User: The target is a DUF4242 domain-containing protein from Actinomycetes.

Target sequence: MPRMVITHDVVEIERWLKGKDERAAALGAVGSDVTDFVAADGSTRIAVSATIHDRAALQALIDAPPPEVLAQMESHGVVPPLTVYVEQ

Starting antibody Fv: VH: QVQLVQSGAEVKKPGASVKVSCKASGYNFIDDASHWVRQAPGQGLEWMGRIFINYGAAKYAPRLQDRVTMTRDTSTSTVYMELSSLRSEDTAVYYCARLIFQRDSSEGRSIYWGQGTTVTVSS VL: DVVMTQSPLSLPVTLGQPASISCKSSQSYVDSDASSYLNWFQQRPGQSPRRLIYKVSNRASGVPDRFSGSGSGTDFTLKISRVEAEDVGVYYCMQDYPSPWTFGQGTRLEIK

The predicted pose of the binder on its target:
Amino acid sequence: MPRMVITHDVVEIERWLKGKDERAAALGAVGSDVTDFVAADGSTRIAVSATIHDRAALQALIDAPPPEVLAQMESHGVVPPLTVYVEQ
Amino acid sequence: QVQLVQSGAEVKKPGASVKVSCKASGYNFIDDASHWVRQAPGQGLEWMGRIFINYGAAKYAPRLQDRVTMTRDTSTSTVYMELSSLRSEDTAVYYCARLIFQRDSSEGRSIYWGQGTTVTVSS
Amino acid sequence: DVVMTQSPLSLPVTLGQPASISCKSSQSYVDSDASSYLNWFQQRPGQSPRRLIYKVSNRASGVPDRFSGSGSGTDFTLKISRVEAEDVGVYYCMQDYPSPWTFGQGTRLEIK
């Protein structure tokens, strides 16, 4: 199963990090082994890596989040757009 | 710097609609969300709603939700607020308040306010 | 719904003296994290609001260091160490997360 890395900006690092369990739970069937990264330079850029079980489903969520996903993104301080990297 | 410019003042009769625009311009910014806040003469600030710029998803104050619509045009970095079935108590200054992220800024993300748009509703 | 209550609502101050404005939130929001998104705005006569403080105690860009914010839980304070003539205006506290934004009623600061 390929790894994916998603990068985006956040309002605040601490607020975003508090959402880890919610993001992992939301990905349960689609992805696993979710790991959060923060920018080493102290900025508010982040990365998330995961093993993806259903790439098309994940991409659909990223491209057009349903209302409950948008609410979670707002709660975690996500600042779109999201950039996706796929393991080769 | 990011600048927010709103459309000009409006005079309306009760029962009409008004559409206020708010255009963001500047260099090297990410436009995250736009809020609309109004201020009746001599009164405080009242939140009307917000729209996420990237996705176009809006949330409105409950007492206004049947009369307000927020939209955006991402190609021009412009957001719109339309208020229908106007009443005299809708007379206010209408502000856009936008969440703008500048990656190279020391503050990162901030709230920028437009200059305000006066809407007068009178018979 | 969260209600933000400011006191005093009118604040006459002698030039050069300190000023202090209180903002209290109701306890209707679920977690203490919501109270961490407390902002202070200044609105000078005839102008749009300007952010002074975000996240309780961080000064926005270009805000003089005589302005400071503090507080936790439901109780927050804006302090001006030495009031200057340009500080005349109305000051609002506001909680910006979770939505909706909730404003205090405002505190009018005047030079006496």

All structures and binding effects here are computed predictions, not experimental measurements.

The first round is H:Y55W in CDR-H2 (H: is heavy, L: is light, and each chain is numbered sequentially). What happens?

Advisor: Predicted affinity is higher, and this variant becomes the running best. H:Y55 lies against a hydrophobic patch formed by the target's P65, L70, M73 and P80. Tryptophan keeps those contacts and adds a hydrogen bond to the backbone of target I62, so the larger ring and its NH donor probably suit this patch better.

The gain comes despite losses elsewhere: the salt bridge from H:R50 to target E74, the packing of H:R103 against target R45, and a hydrogen bond from L:Y97 to target S75.

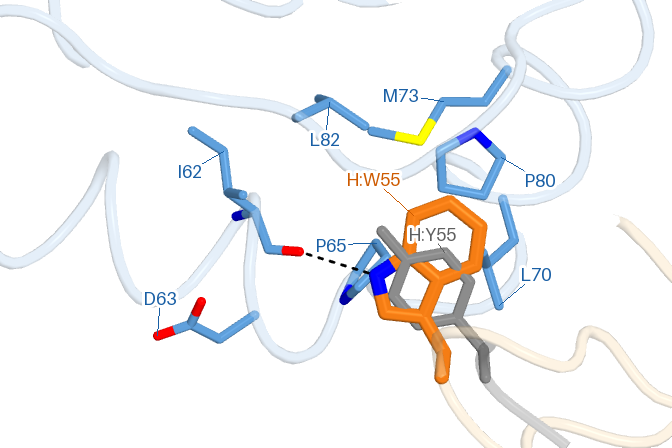
H:Y55W is shown with the old side chain in gray, the new one in orange, and target residues including I62, P65, L70, M73 and P80 in blue. In every panel, a dashed line is a polar contact in that particular model; the text goes by what most predictions agree on, which may be fewer bonds.

User: What does L:K55N do in CDR-L2?

Advisor: The swap is computed to be unfavorable, so the lysine stays. L:K55 rests against target E12 and forms a salt bridge with it, whereas the shorter, neutral asparagine offers a hydrogen bond. L:Y37 also loses its hydrogen bond to E12, although the H:R50 salt bridge returns. The likely lesson is that this glutamate is better served by a positive partner.

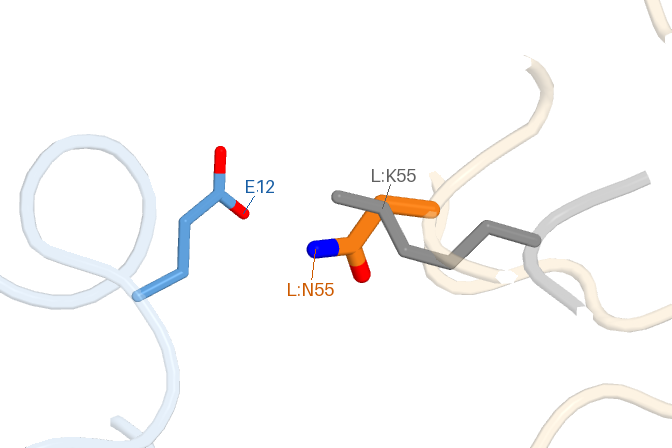
L:K55N is shown beside target E12.

User: How about H:D32N in CDR-H1?

Advisor: This variant is predicted to bind more weakly than the running best and is set aside. H:D32 only grazes target V79 and P80, while asparagine settles against V79. Elsewhere, H:R50 regains its salt bridge and L:Y37 loses a hydrogen bond to target R15. That loss may contribute, as may pressing a polar amide against valine, but the contacts do not settle the cause.

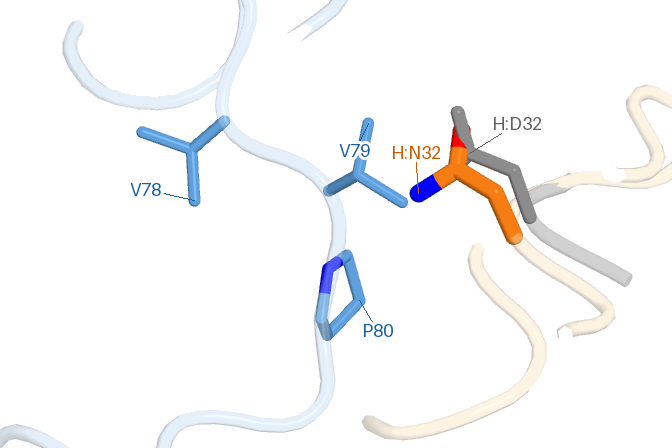
H:D32N is shown with target V78, V79 and P80.

User: And removing a hydroxyl with L:Y97F in CDR-L3?

Advisor: Predicted affinity is about the same, and the running best keeps its tyrosine. L:Y97 lies against target R15, E74 and S75, and phenylalanine retains the contacts with R15 and S75. This suggests that the aromatic ring does most of the work here, at least in this version of the design.

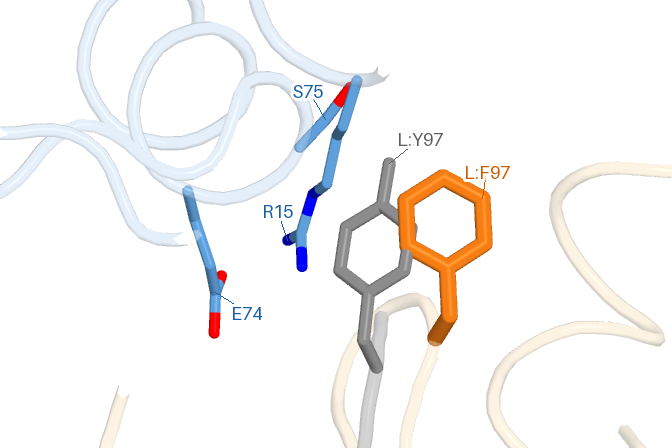
L:Y97F is shown with target R15, E74 and S75.

User: What comes of H:F101I in CDR-H3?

Advisor: Predicted affinity is far lower, and the swap is dropped. H:F101 sits against target D9 and V79. The isoleucine variant cannot be placed on the target with confidence, so its contacts are unknown. Isoleucine is also hydrophobic, but smaller and branched, which suggests that the size or flat shape of phenylalanine matters.

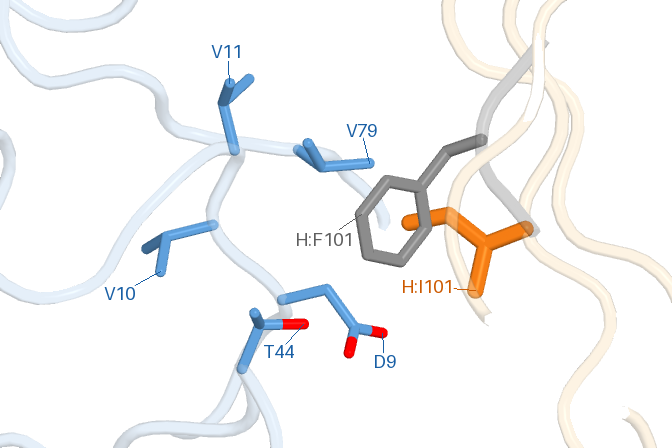
H:F101I is shown with target D9, V10, V11, T44 and V79.

User: In the same loop, how does H:R109I fare?

Advisor: It is roughly level with the running best by the score, so arginine remains. Both side chains lean on target V11. Arginine has a hydrocarbon stretch below its charged tip, and isoleucine can plausibly supply a similar nonpolar surface. The charge appears to matter little here.

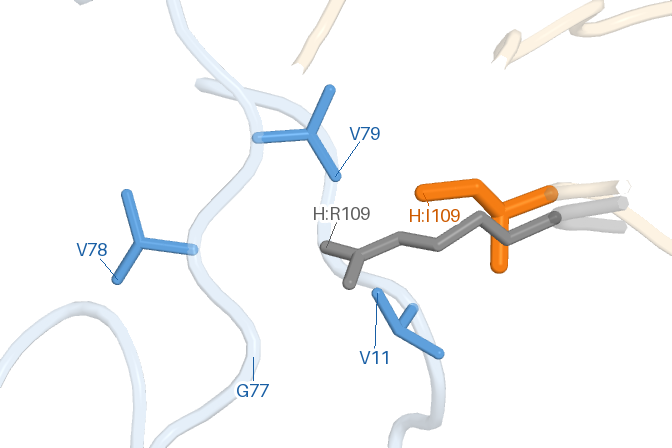
H:R109I is shown with target V11, G77, V78 and V79.

User: What is the result of H:F101D?

Advisor: It is predicted to destabilize the complex greatly, and phenylalanine is kept. The original ring contacts target D9 and V79, while the aspartate variant has no reliably modelled binding position. Aspartate removes the ring and would bring a negative charge near D9. Repulsion may add to the damage, but the isoleucine result suggests that losing the ring is enough.

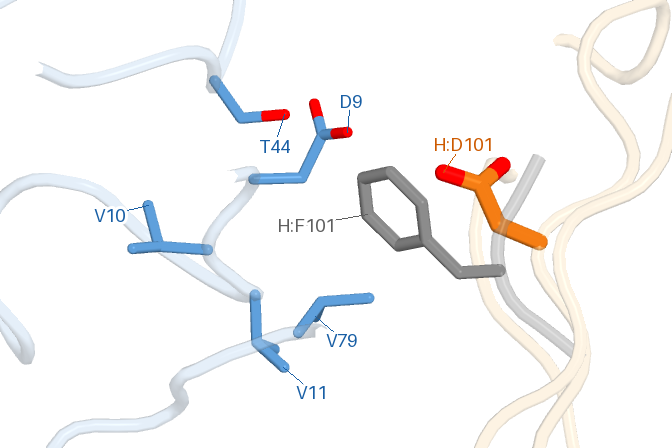
H:F101D is laid onto the earlier design's pose, with target D9, V10, V11, T44 and V79.

User: What about H:R103I, also in CDR-H3?

Advisor: The variant is inferior by the score and is not carried forward. H:R103 forms a salt bridge with target D9, although it also sits near the positive charge of target R45. Isoleucine makes no lasting contact with the target. The pairing with D9 seems to be worth more than any relief from separating the two arginines.

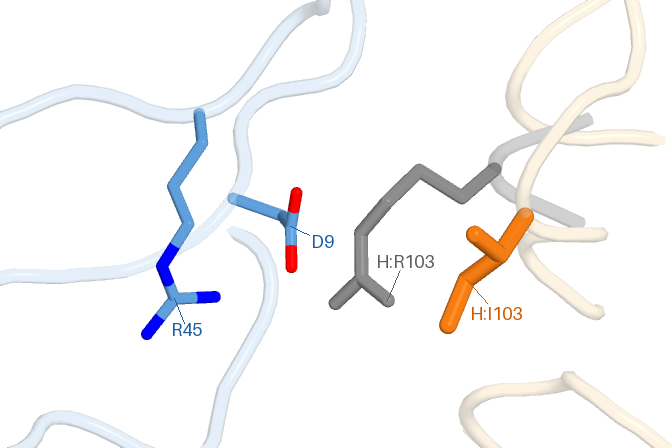
H:R103I is shown with target D9 and R45.

User: Back in CDR-H1, what does H:D32I do?

Advisor: This variant is predicted to bind more tightly and becomes the running best, carrying H:I32 alongside H:W55. Where aspartate just brushes target V79 and P80, isoleucine sits against V79, and H:R50 recovers its salt bridge to target E74.

Asparagine gains the same contact and the same salt bridge, yet its predicted affinity falls. The difference therefore probably lies in the kind of side chain, with a nonpolar one better matched to valine.

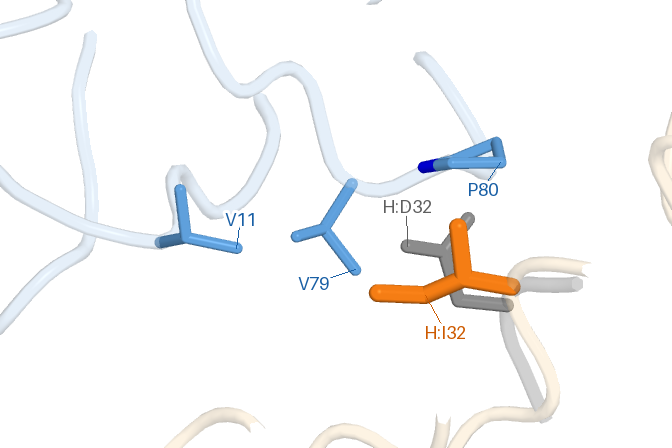
H:D32I is shown with target V11, V79 and P80.

User: How does H:R103S compare with that design?

Advisor: It is computed to be strongly unfavorable, so arginine stays. Serine is short and neutral and cannot reproduce the salt bridge from H:R103 to target D9. No dependable bound arrangement emerges for this variant. Both replacements at this position point to the value of the charge pair, though the contacts do not explain why the drop is larger with serine.

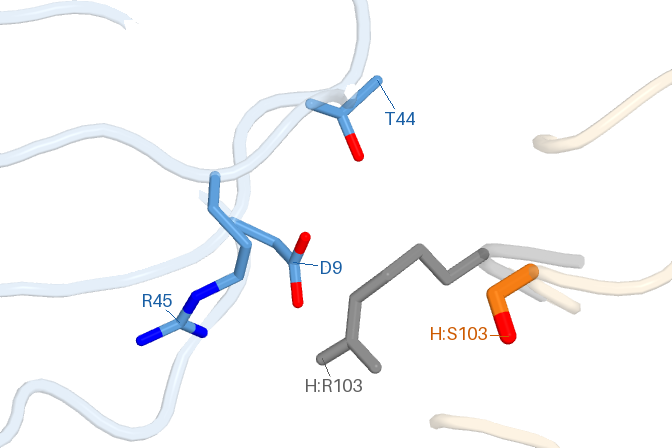
H:R103S is laid onto the earlier design's pose, with target D9, T44 and R45.

User: The next round is H:N54Q in CDR-H2. What changes?

Advisor: Predicted affinity is essentially unchanged, and the running best stands. Asparagine and glutamine both rest on target P80. Lengthening the side chain by a methylene keeps the same amide chemistry and reaches no new partner.

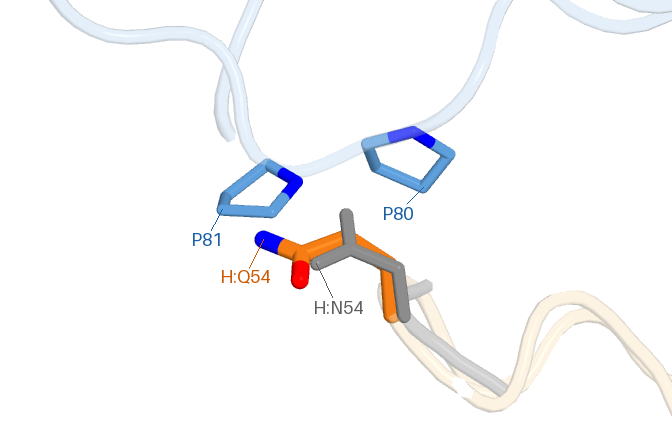
H:N54Q is shown with target P80 and P81.

User: And H:F101E in CDR-H3?

Advisor: The variant is predicted to bind far more weakly and is discarded. In the running best, H:F101 touches target D9, V11 and V79, but with glutamate the placement of the antibody is too uncertain to read contacts from. Glutamate is longer than aspartate, yet it would still put an acid beside an acid and two valines. The missing aromatic ring is the simplest explanation shared by all three replacements.

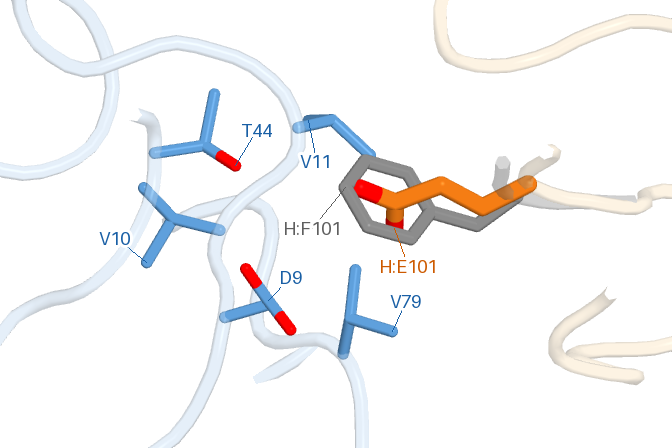
H:F101E is laid onto the earlier design's pose, with target D9, V10, V11, T44 and V79.

User: What happens with H:N54Y?

Advisor: The swap is predicted to stabilize the complex and joins the running best. Asparagine meets target P80 alone, whereas tyrosine covers both P80 and P81. Aromatic rings often stack well on proline, which could explain why tyrosine helps where glutamine does not.

The salt bridge from H:R50 to target E74 disappears again. Its presence does not track the outcomes, so it seems a poor guide to this interface.

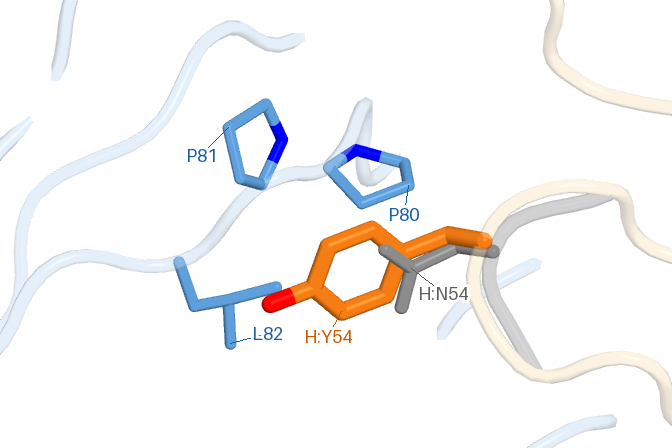
H:N54Y is shown with target P80, P81 and L82.

User: What does H:G108K do in CDR-H3?

Advisor: Predicted affinity is higher, making this the new running best. Glycine has no persistent contact with the target, while lysine reaches target T44 and lies against it. L:S99 also gains a backbone hydrogen bond with target E74. The lysine forms no modelled salt bridge, so the benefit may come from added contact surface or a shift in the loop more than from charge.

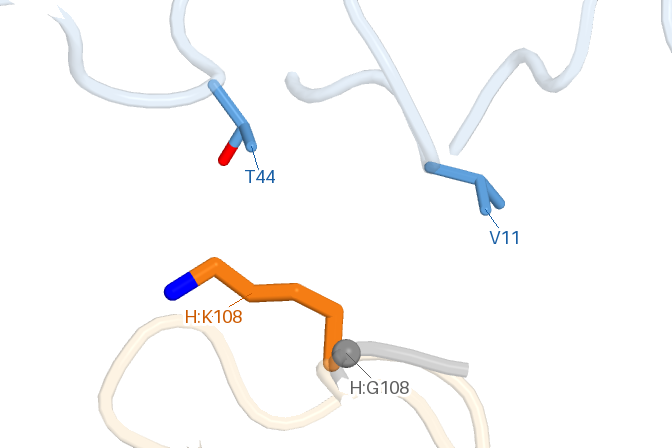
H:G108K is shown with target V11 and T44.

User: How does L:D33E in CDR-L1 turn out?

Advisor: It is computed to be about neutral, and aspartate is retained. L:D33 rests against target R15. Glutamate instead makes a backbone hydrogen bond with R15 and lies against target K18, forming a salt bridge with it. The contacts alone do not explain the lack of gain, though the cost of stripping water from charges and ordering a longer side chain may offset them.

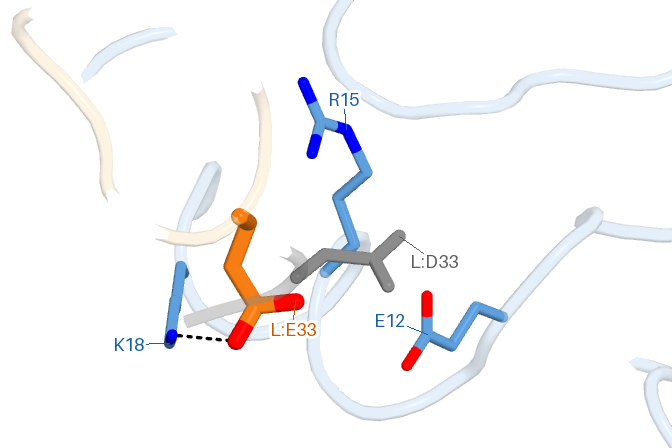
L:D33E is shown with target E12, R15 and K18.

User: Which design is best overall?

Advisor: The one combining H:Y55W, H:D32I, H:N54Y and H:G108K, with the light chain unchanged. It is far superior to the start by the score, and its interface is modelled with confidence.

Final sequence: VH: QVQLVQSGAEVKKPGASVKVSCKASGYNFIDIASHWVRQAPGQGLEWMGRIFIYWGAAKYAPRLQDRVTMTRDTSTSTVYMELSSLRSEDTAVYYCARLIFQRDSSEKRSIYWGQGTTVTVSS VL: DVVMTQSPLSLPVTLGQPASISCKSSQSYVDSDASSYLNWFQQRPGQSPRRLIYKVSNRASGVPDRFSGSGSGTDFTLKISRVEAEDVGVYYCMQDYPSPWTFGQGTRLEIK

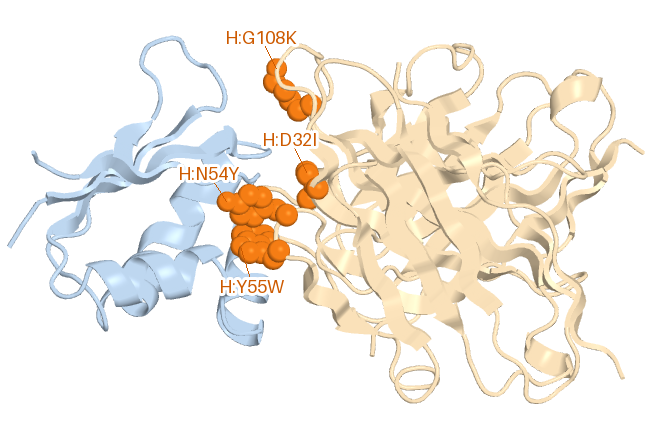
The whole final complex is shown with the target in pale blue, the binder in pale orange, and the side chains that differ from the start as orange spheres.

User: What does this target want from a binder?

Advisor: The predictions favor aromatic and nonpolar side chains over its hydrophobic surface. H:W55 covers target P65, L70, M73 and P80 and hydrogen-bonds to the backbone of I62, H:Y54 spans target P80 and P81, and H:I32 meets target V79. H:I30 against target V79 and H:F52 against target L70 and E74 extend this surface, though no swap tests them. In CDR-H3, the predictions strongly favor the ring of H:F101 against target D9 and V79, and they prefer H:K108, which reaches target T44, to glycine.

They also favor positive partners for two of the target's acids: H:R103 for D9 and L:K55 for E12. Around target R15, E74 and S75, L:Y97 supplies a ring and hydrogen bonds, and L:S99 bonds to E74. There is some latitude, since L:Y97F, H:R109I and L:D33E each leave predicted affinity about where it is.

The predictions argue against replacing H:F101 with an acid or a smaller branched side chain, trading H:R103 or L:K55 for shorter neutral residues, and placing aspartate or asparagine at H:32. An extra contact is not enough on its own, and the favored side chains are generally those whose shape and chemistry match the surface they meet.